A minibinder against a bacterial STAS domain, trial by trial

Target, a bacterial STAS domain-containing protein: MQKQADIMIENHHLVVTGDLQFANVMLVYQKSLQQISSCHELVFDFSRLQSSDSSGLALMVEWIRLARQQNKKIRFEHLSEDILSIAKAAGIDGMFNGKNG
Starting design, a 90-residue minibinder: MKKLSKKEKKEKMRKEMKDILEYFEDDDILDSLLSILVSQDEKEADKSFDFLAAVIYIRYSIRKNLEEPDPEFLKKLKEYKKIIKKILKE

The predicted pose of the binder on its target:
């Protein structure tokens, strides 16, 4: 059974929910584009994300790239252990440390 | 025995993956990911490559305007994994 994931704006934050995987990550990315256009600063909140595989981390890389293209500040809040574990195993956890947003 | 520098390994990886990178613009993010990959030993390379492959796949999907996975492209990424591991040994 295919898992579901979503993204929505709440209190000027981009809240990611559900379970991210390869089958749904592109739909989340496409929905995020409209929401990002309405934000001056990008704050992605992962507190409601249930799980993720490497596609979720790859999605964050694309969001970083998009923020750089638009000269917007970006940060990630409440990264789950799933995401942090994958990032550490891949040697890229420093890209998401949340040092001074 | 000839040993490649990290810069030479990155360039060789880009050449070997040229077919899948033609839909993907080079940027500092991709270069950063390749730099991380060439800094790891072979045992750690599997997860680093799986992450790199996911980044490449998302960029490919954006360029192709795909909403669902392309199984042929994912199969090609597995083939490149073998090539990348060989380069890391150089």
């Amino acid at each position: 059974m295919q898992k579901q994931a979503d993204i929505m704006i709440e209190n000027h934050h981009l809240v990611v929910t559900g379970d991210l995987q390869f089958a749904n990550v592109m739909l989340v990315y496409q929905k995020s584009l409209q929401q990002i256009s309405s934000c001056h600063e990008l704050v992605f909140d992962f507190s409601r994300l249930q799980s993720s595989d490497s596609s979720g981390l790859a999605l964050m890389v694309e969001w970083i790239r998009l923020a750089r293209q638009q000269n917007k500040k970006i940060r990630f809040e409440h990264l789950s252990e799933d995401i942090l574990s994958i990032a550490k195993a891949a040697g890229i956890d420093g890209m998401f440390n949340g040092k001074n947003g | 025995m000839k040993k490649l520098s990290k810069k030479e390994k990155k360039e060789k990886m880009r050449k070997e993956m040229k077919d899948i990178l033609e839909y993907f613009e080079d940027d500092d993010i991709l270069d950063s990911l390749l730099s991380i990959l060439v800094s790891q030993d072979e045992k750690e390379a599997d997860k680093s490559f799986d992450f790199l492959a996911a980044v490449i796949y998302i960029r490919y999907s954006i360029r192709k305007n795909l909403e669902e996975p392309d199984p042929e492209f994912l199969k090609k990424l597995k083939e490149y994994k073998k090539i990348i591991k060989k380069i890391l040994k150089e």

The site on the target is mostly helical and mostly greasy. Val25, Met26 and Leu27 line one side, Leu57, Ala58 and Val61 the middle, and Ile86, Ala89, Ala90, Ile92 and Met95 the other side. Phe22 and Ala23 sit in a loop at the edge. Two charged residues, Glu62 and Arg65, interrupt the greasy surface. The starting binder lays Phe51 over the middle, with Ile29, Ile36, Val55 and Ile58 around it, while Asp27 and Arg59 reach the charges. Every verdict on binding below comes from a computed interface prediction, and the structures are models too; nothing here is measured. Each trial alters the working design, which changes only when a trial is predicted to improve on it.

Trial 1 pairs Ile36Asn with Ile58Val. Ile36, on helix 3, rests against the target's Gly91 and Ile92; Ile58, on helix 4, covers Val25, Met26, Ala58 and Glu62. The double variant is predicted to bind more strongly, so it becomes the working design. Asn36 now hydrogen-bonds to the backbone of Ala89 and touches Ala90, while Val58 keeps only Ala58 and Glu62. The polar side chain at 36 may suit the exposed backbone there, but the two replacements are not separated.

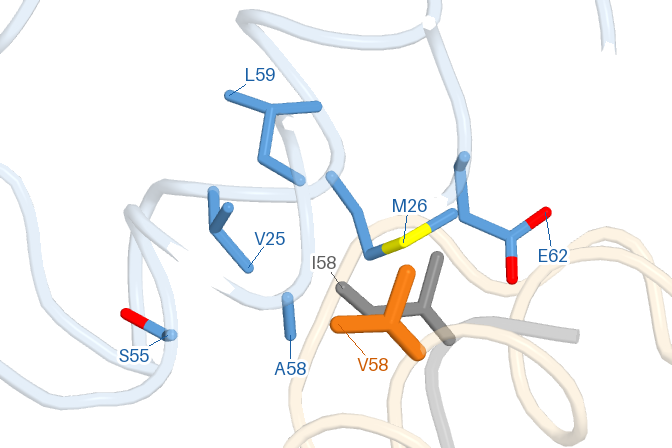
Close-up of Ile58Val, with the old side chain in gray, the new one in orange and target residues, including Met26, Ala58 and Glu62, in blue. Here and below, any dashes link polar atoms that lie close in one sampled model; the text follows the consensus of the predictions, so the two can differ.

Trial 2 makes Glu67Val. Glu67 lies in a loop of the binder and leans on the target's Leu27. The predicted change in binding is none to speak of, and the working design stays. Val67 touches the same leucine. Valine is the greasier partner for it, but here that seems to bring no visible gain.

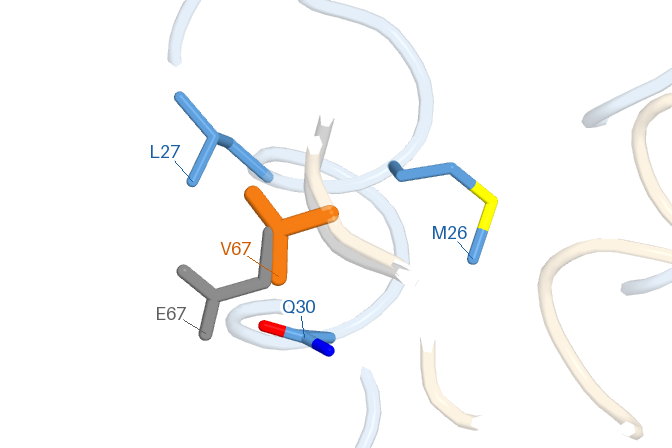
Close-up of Glu67Val beside the target's Met26, Leu27 and Gln30.

Trial 3 combines Asp27Asn and Ala54Gly. Asp27, in a loop, forms a salt bridge with the target's Arg65; Ala54, on helix 4, sits against Phe22 and Ser54. If you make both replacements, predicted binding goes down by a large margin, and they are dropped. Asn27 has no lasting contact, Gly54 only grazes the target, and Phe51 loses Ala58. Asparagine lacks the charge to pair with arginine, and glycine has no side chain to fill the space, so either could contribute.

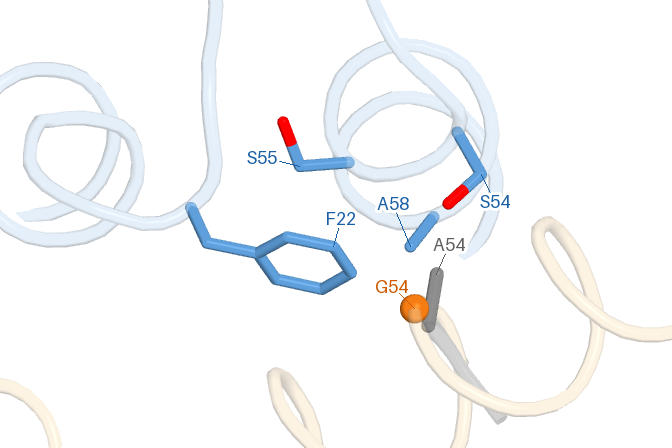
Close-up of Ala54Gly with the target's Phe22, Ser54, Ser55 and Ala58.

Trial 4 returns to the same loop with Asp27His alone, again replacing the partner of the target's Arg65. The predicted affinity is a decline from the working design, which is kept. His27 finds no steady partner. Ile29 trades Val61 for Ile92, and Gln40 loses its hydrogen bond to the backbone of Ala89. The likeliest reason is the missing negative charge opposite Arg65.

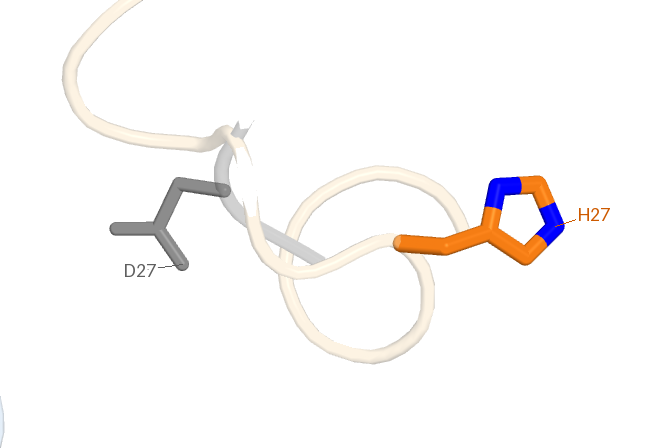
Close-up of Asp27His, with the old binder laid onto the new pose and no target residue close enough to be drawn.

Trial 5 brings in Gln40Val, Tyr57Leu and Leu74Tyr. Gln40 hydrogen-bonds to the backbone of the target's Ala89, Tyr57 covers Phe22, and Leu74 has no steady contact in this model. Introduced together, the three are predicted to be neutral for binding, and they are not carried forward. Val40 cannot make the hydrogen bond, Leu57 still covers Phe22, and Tyr74 gains nothing. Pro69 picks up Phe22, which may offset part of the loss.

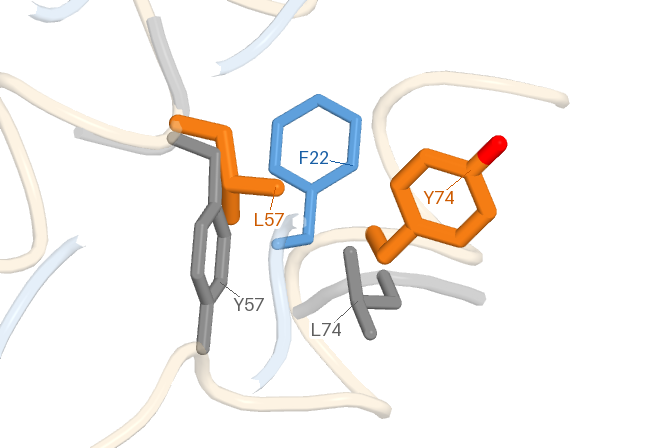
Close-up of Tyr57Leu and Leu74Tyr near the target's Phe22.

Trial 6 is Val55Tyr, on helix 4, where Val55 touches the target's Ala58. The predicted effect is favorable for binding, and Tyr55 joins the working design. The new side chain lies against Val61 and hydrogen-bonds to Arg65. Tyrosine offers both a broad ring for the greasy surface and a hydroxyl for the polar neighbor, which probably explains the predicted gain, since this is the only replacement.

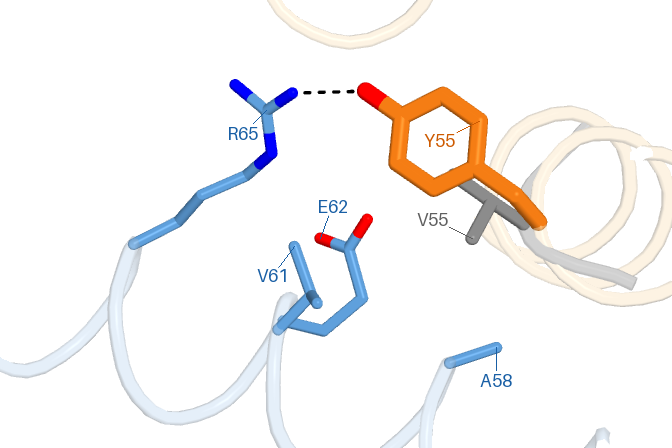
Close-up of Val55Tyr with the target's Ala58, Val61, Glu62 and Arg65.

Trial 7 sets Glu67Val again, now with Pro71Glu and Ile84Val. Glu67 touches the target's Leu27 and Gln30; Pro71 and Ile84, both on helix 5, touch nothing on the target. The triple variant is expected to bind more strongly, going by the prediction, and all three replacements are carried forward. Val67 keeps both of its predecessor's contacts, and the other two positions stay clear of the target. The contacts do not explain the gain, nor do they show which replacement brings it.

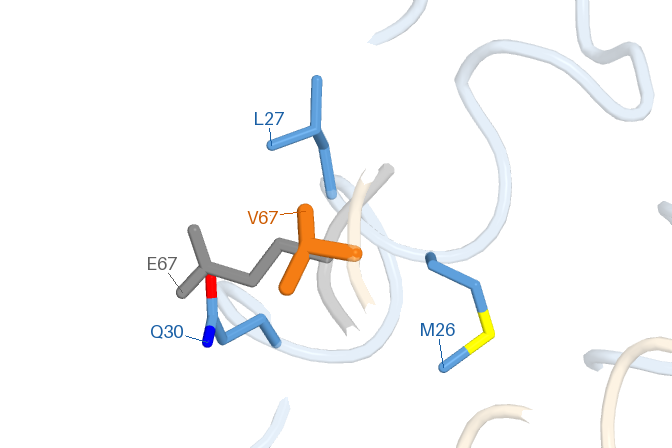
Close-up of Glu67Val with the target's Met26, Leu27 and Gln30.

Trial 8 tests Ile29Phe on helix 3, where Ile29 sits against the target's Val61. The predicted change in binding is roughly nil, so isoleucine stays. Phe29 reaches further, touching Val61, Ile92 and Met95, but Asp27 loses its salt bridge with Arg65 and Leu33 its contact with Ala90. The extra greasy contact may simply be paid for by those losses.

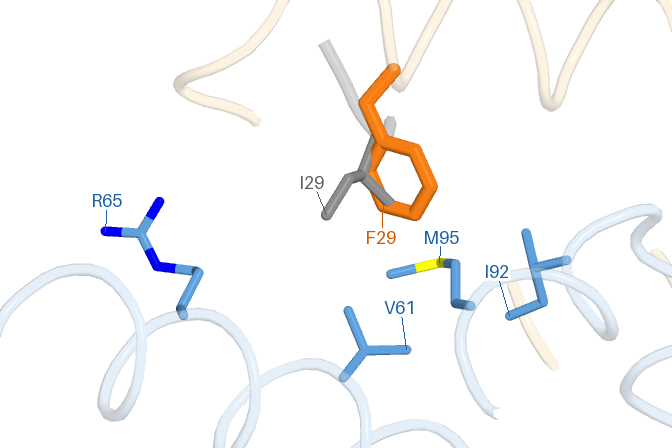
Close-up of Ile29Phe with the target's Val61, Arg65, Ile92 and Met95.

Trial 9 makes Glu25Asp, in the loop before helix 3, where Glu25 has no steady contact. If you make this replacement, predicted binding goes down, and it is dropped. Asp25 forms a salt bridge with the target's Arg65, but Asp27 gives up its own, and Ile29 lets go of Val61. One charge pair seems to be exchanged for another rather than added.

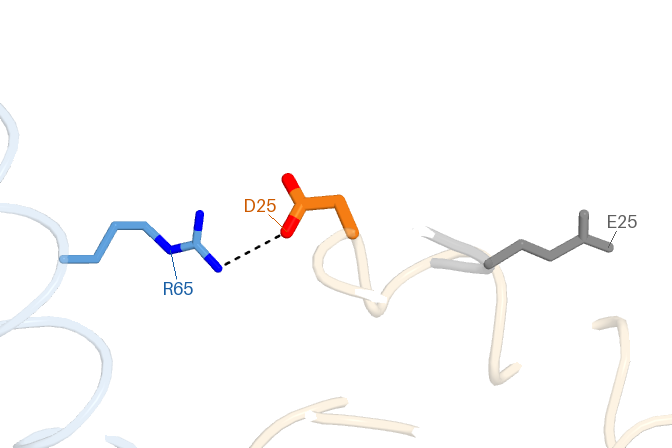
Close-up of Glu25Asp near the target's Arg65, with the old binder laid onto the new pose.

Trial 10 repeats Glu25Asp and adds Lys6Glu and Glu22Lys, on helices 1 and 2. None of the three original residues has a steady contact with the target. The predicted affinity is again a decline from the working design, which stands. Asp25 takes over the pairing with Arg65 as before, and positions 6 and 22 remain without contacts. Reversing those two distant charges brings no visible compensation.

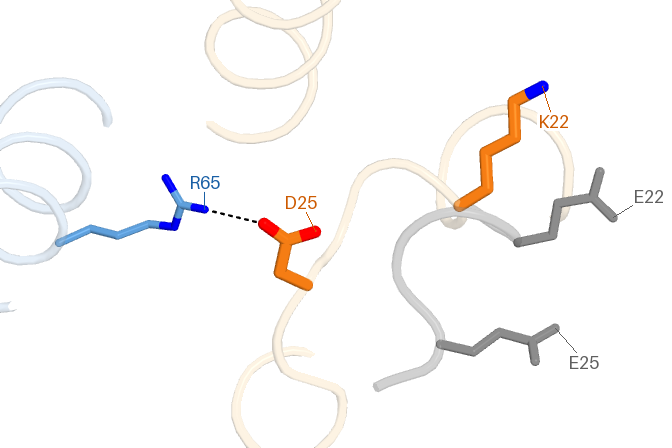
Close-up of Glu25Asp and Glu22Lys near the target's Arg65, with the old binder laid onto the new pose.

Trial 11 is Phe49Tyr, on helix 4 but out of contact with the target. Introduced into this binder, it is predicted to be a neutral change for binding, and phenylalanine is kept. Tyr49 does not reach the target either. An added hydroxyl with no partner across the interface would be expected to matter little.

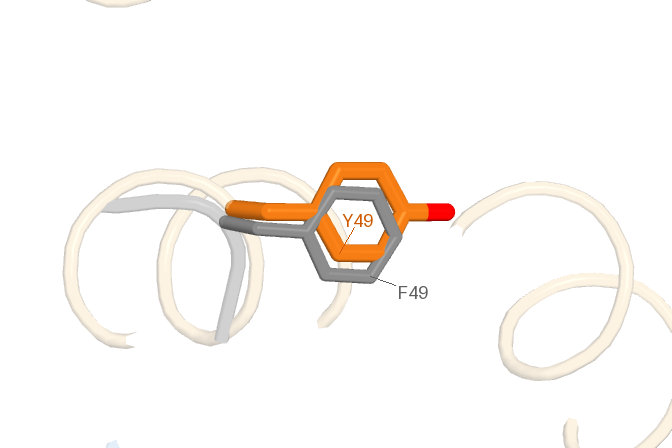
Close-up of Phe49Tyr, with no target residue close enough to be drawn.

Trial 12 joins Asp27Pro to Arg63Lys. Asp27 holds the salt bridge to the target's Arg65; the binder's Arg63 has no steady contact. The predicted effect is strongly unfavorable for binding, and neither is kept. The modelled pose shifts, Asn36 loses its hydrogen bonds to the backbone of Ala89 and Ala90, and Ile29 leaves Val61. Proline cannot supply the lost charge, though the pair is not separated.

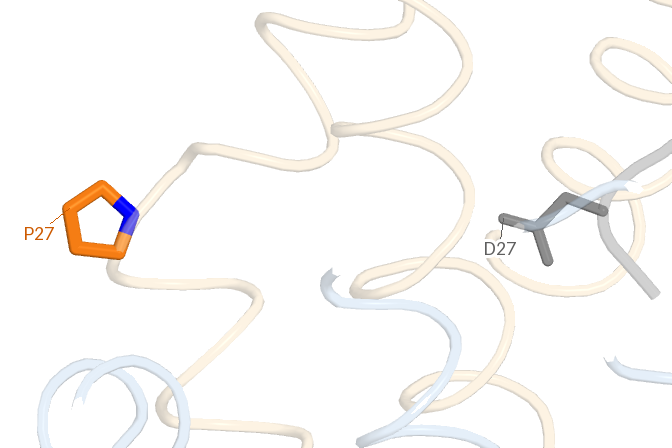
Close-up of Asp27Pro, with the old binder laid onto the new pose and no target residue close enough to be drawn.

Trial 13 places two large aromatics on helix 4, Ala54Tyr and Ser61Trp. Ala54 nestles against the target's Phe22, Ser54 and Ser55, and Ser61 against Met26. The double variant is predicted to bind less strongly, and the working design is unchanged. Tyr54 adds Asp53 to its contacts and Trp61 keeps Met26, yet Val58 loses Met26 and Glu62, and the backbone of Asp50 loses its hydrogen bond to Ser54. The added bulk may disturb neighbors that already fit.

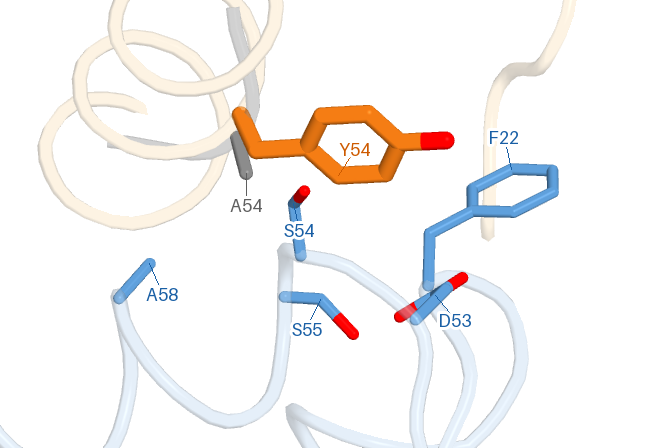
Close-up of Ala54Tyr with the target's Phe22, Asp53, Ser54, Ser55 and Ala58.

Trial 14 gathers Asp50Glu, Ala54Gln and Arg59Gln. The backbone of Asp50 hydrogen-bonds to the target's Ser54, Ala54 sits against Phe22, Ser54 and Ser55, and Arg59 pairs with Glu62 while lying along Arg65. The predicted change in binding is a large decrease, and all three are dropped. Glu50 loses the hydrogen bond, Gln54 loses Phe22, and Gln59 keeps only a hydrogen bond to Glu62. Loss of the charge at 59 is a plausible part of this, but not an isolated one.

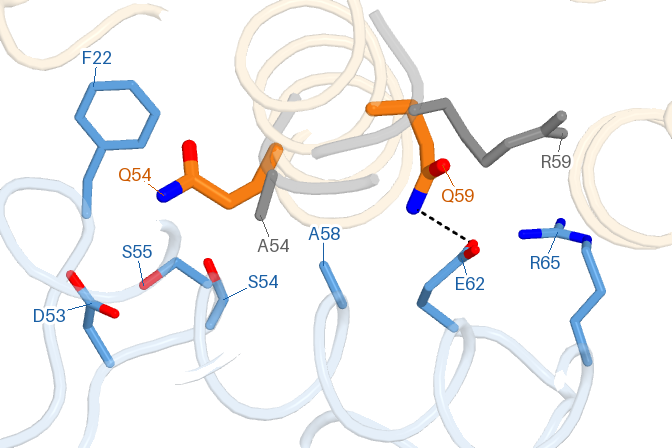
Close-up of Ala54Gln and Arg59Gln with target residues including Phe22, Ser54, Glu62 and Arg65.

Trial 15 reverses one earlier replacement, Val67Glu. Val67 rests on the target's Leu27 and Gln30. If you make this replacement, predicted binding goes down, and valine stays. Glu67 makes only glancing contact with the two residues, and Val58 lets go of Met26. A charged side chain is probably a poorer match for Leu27 than a greasy one.

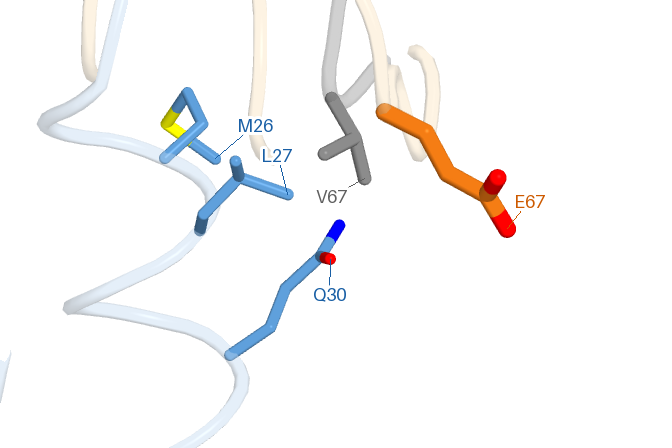
Close-up of Val67Glu with the target's Met26, Leu27 and Gln30.

Trial 16 puts Glu25Asp, Ile29Phe and Arg63Lys together. Ile29 touches the target's Val61; Glu25 and Arg63 have no steady contact. The predicted affinity shows no departure from the working design, which remains. Asp25 again takes Arg65 from Asp27, while Phe29 holds Val61 and adds Ile92. That retained greasy contact may offset the predicted cost seen with Glu25Asp alone.

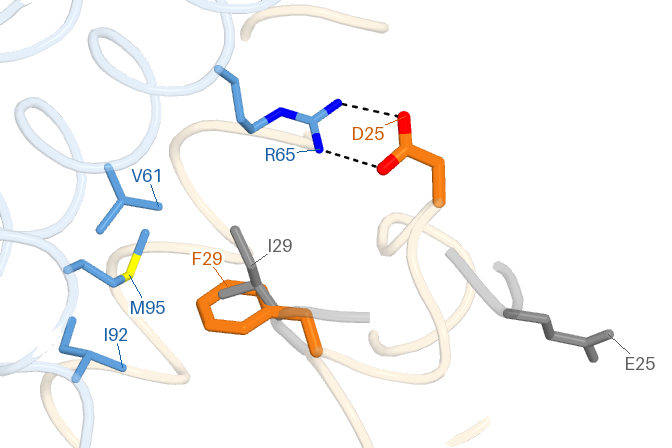
Close-up of Ile29Phe and Glu25Asp with the target's Val61, Arg65, Ile92 and Met95.

Trial 17 tries Ile29Phe with Glu90Gln, the latter at the binder's last residue and away from the target. Ile29 starts from its contact with Val61. Introduced together, they are predicted to be neutral for binding, and neither is carried forward. Phe29 again spans Val61, Ile92 and Met95, and again Asp27 loses Arg65. The same trade seems to apply.

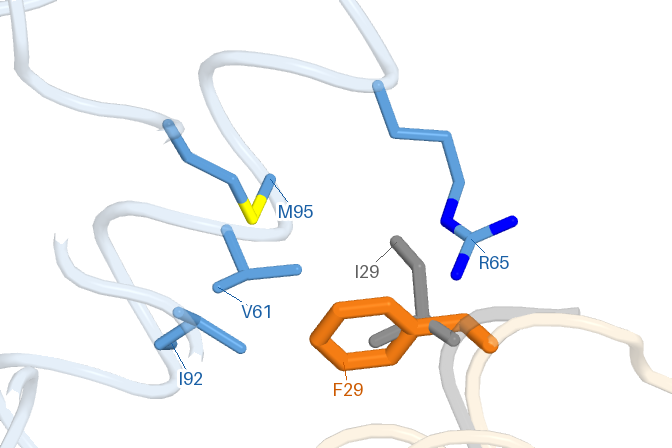
Close-up of Ile29Phe with the target's Val61, Arg65, Ile92 and Met95.

Trial 18 makes Leu33Phe, Lys47Leu and Ser48Leu. Leu33 touches the target's Ala90, Lys47 hydrogen-bonds to Ser85 and lies on Ala89, and Ser48 just brushes Ala89 and Ala90. The predicted effect is strongly unfavorable for binding, and the set is dropped. Phe33 keeps Ala90 and Leu48 settles on both alanines, but Leu47 has no steady contact, and hydrogen bonds from Gln40 and the backbone of Asp50 also vanish. More greasy surface does not appear to replace that lost polar contact.

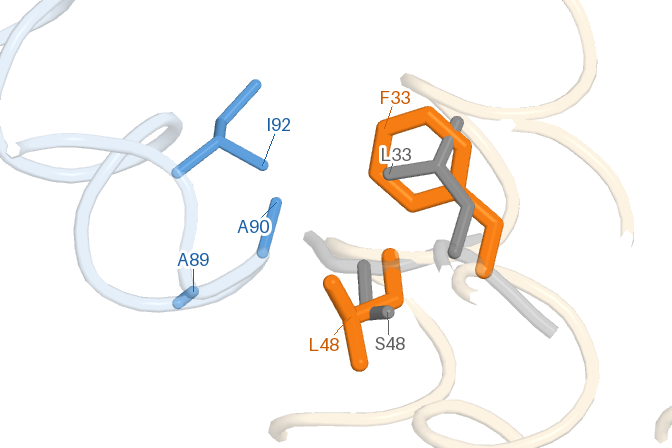
Close-up of Leu33Phe and Ser48Leu with the target's Ala89, Ala90 and Ile92.

Trial 19 isolates position 59 with Arg59Ser. Arg59 forms a salt bridge with the target's Glu62 and lies along Arg65, despite the like charge. The variant is predicted to bind less strongly, and arginine stays. Ser59 manages a hydrogen bond to Glu62 but is short and uncharged, so it loses both the salt bridge and the contact with Arg65. The pairing with Glu62 seems to outweigh any repulsion from Arg65.

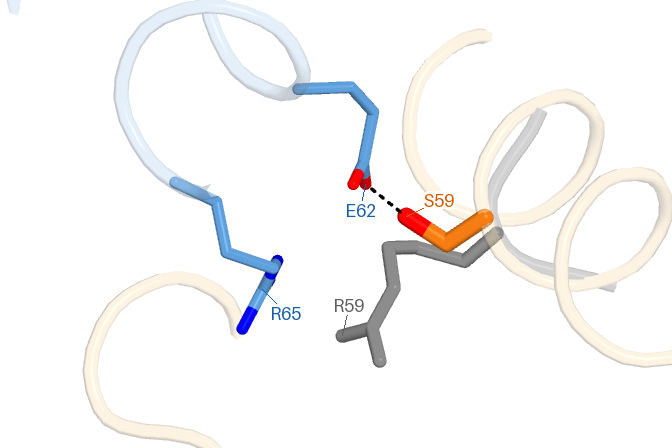
Close-up of Arg59Ser with the target's Glu62 and Arg65.

The best design overall is therefore the one set in trial 7. It differs from the start by Ile36Asn, Val55Tyr, Ile58Val, Glu67Val, Pro71Glu and Ile84Val, and is predicted to bind far better than the start.

Final design: MKKLSKKEKKEKMRKEMKDILEYFEDDDILDSLLSNLVSQDEKEADKSFDFLAAYIYVRYSIRKNLVEPDEEFLKKLKEYKKIVKKILKE

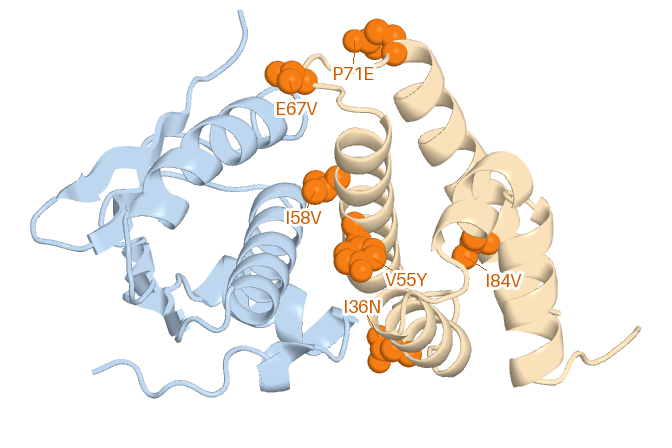
The whole final complex, with the target in pale blue, the binder in pale orange and the side chains that differ from the start as orange spheres.

What the predictions favor at this site is a greasy core framed by well-placed charges. Phe51 covers the middle of the patch and was never replaced, so its importance is inferred from its contacts alone. Position 55 favors tyrosine over valine, the clearest single predicted gain. Position 29 accepts isoleucine or phenylalanine about equally.

Position 27 favors aspartate opposite the target's Arg65: histidine alone is predicted to be worse, and asparagine and proline are predicted to fare worse still in combinations. Moving the acid's role to position 25 is not predicted to help. Position 59 favors arginine opposite Glu62, since serine alone is predicted to weaken binding.

Position 67 favors valine near Leu27, with a caveat: it is predicted to be neutral when first introduced, but going back to glutamate later carries a predicted cost. Asparagine at 36 looks useful for the backbone around Ala89, although it arrived together with Ile58Val. Position 54 seems to want a small alanine, as glycine, tyrosine and glutamine all appear in variants predicted to be weaker, though never alone. Lysine at 47 also looks worth keeping, on similarly bundled evidence.

The things to avoid, as far as the predictions show, are removing the charges at 27 and 59, crowding position 54, and trading hydrogen bonds for extra greasy surface near Ala89.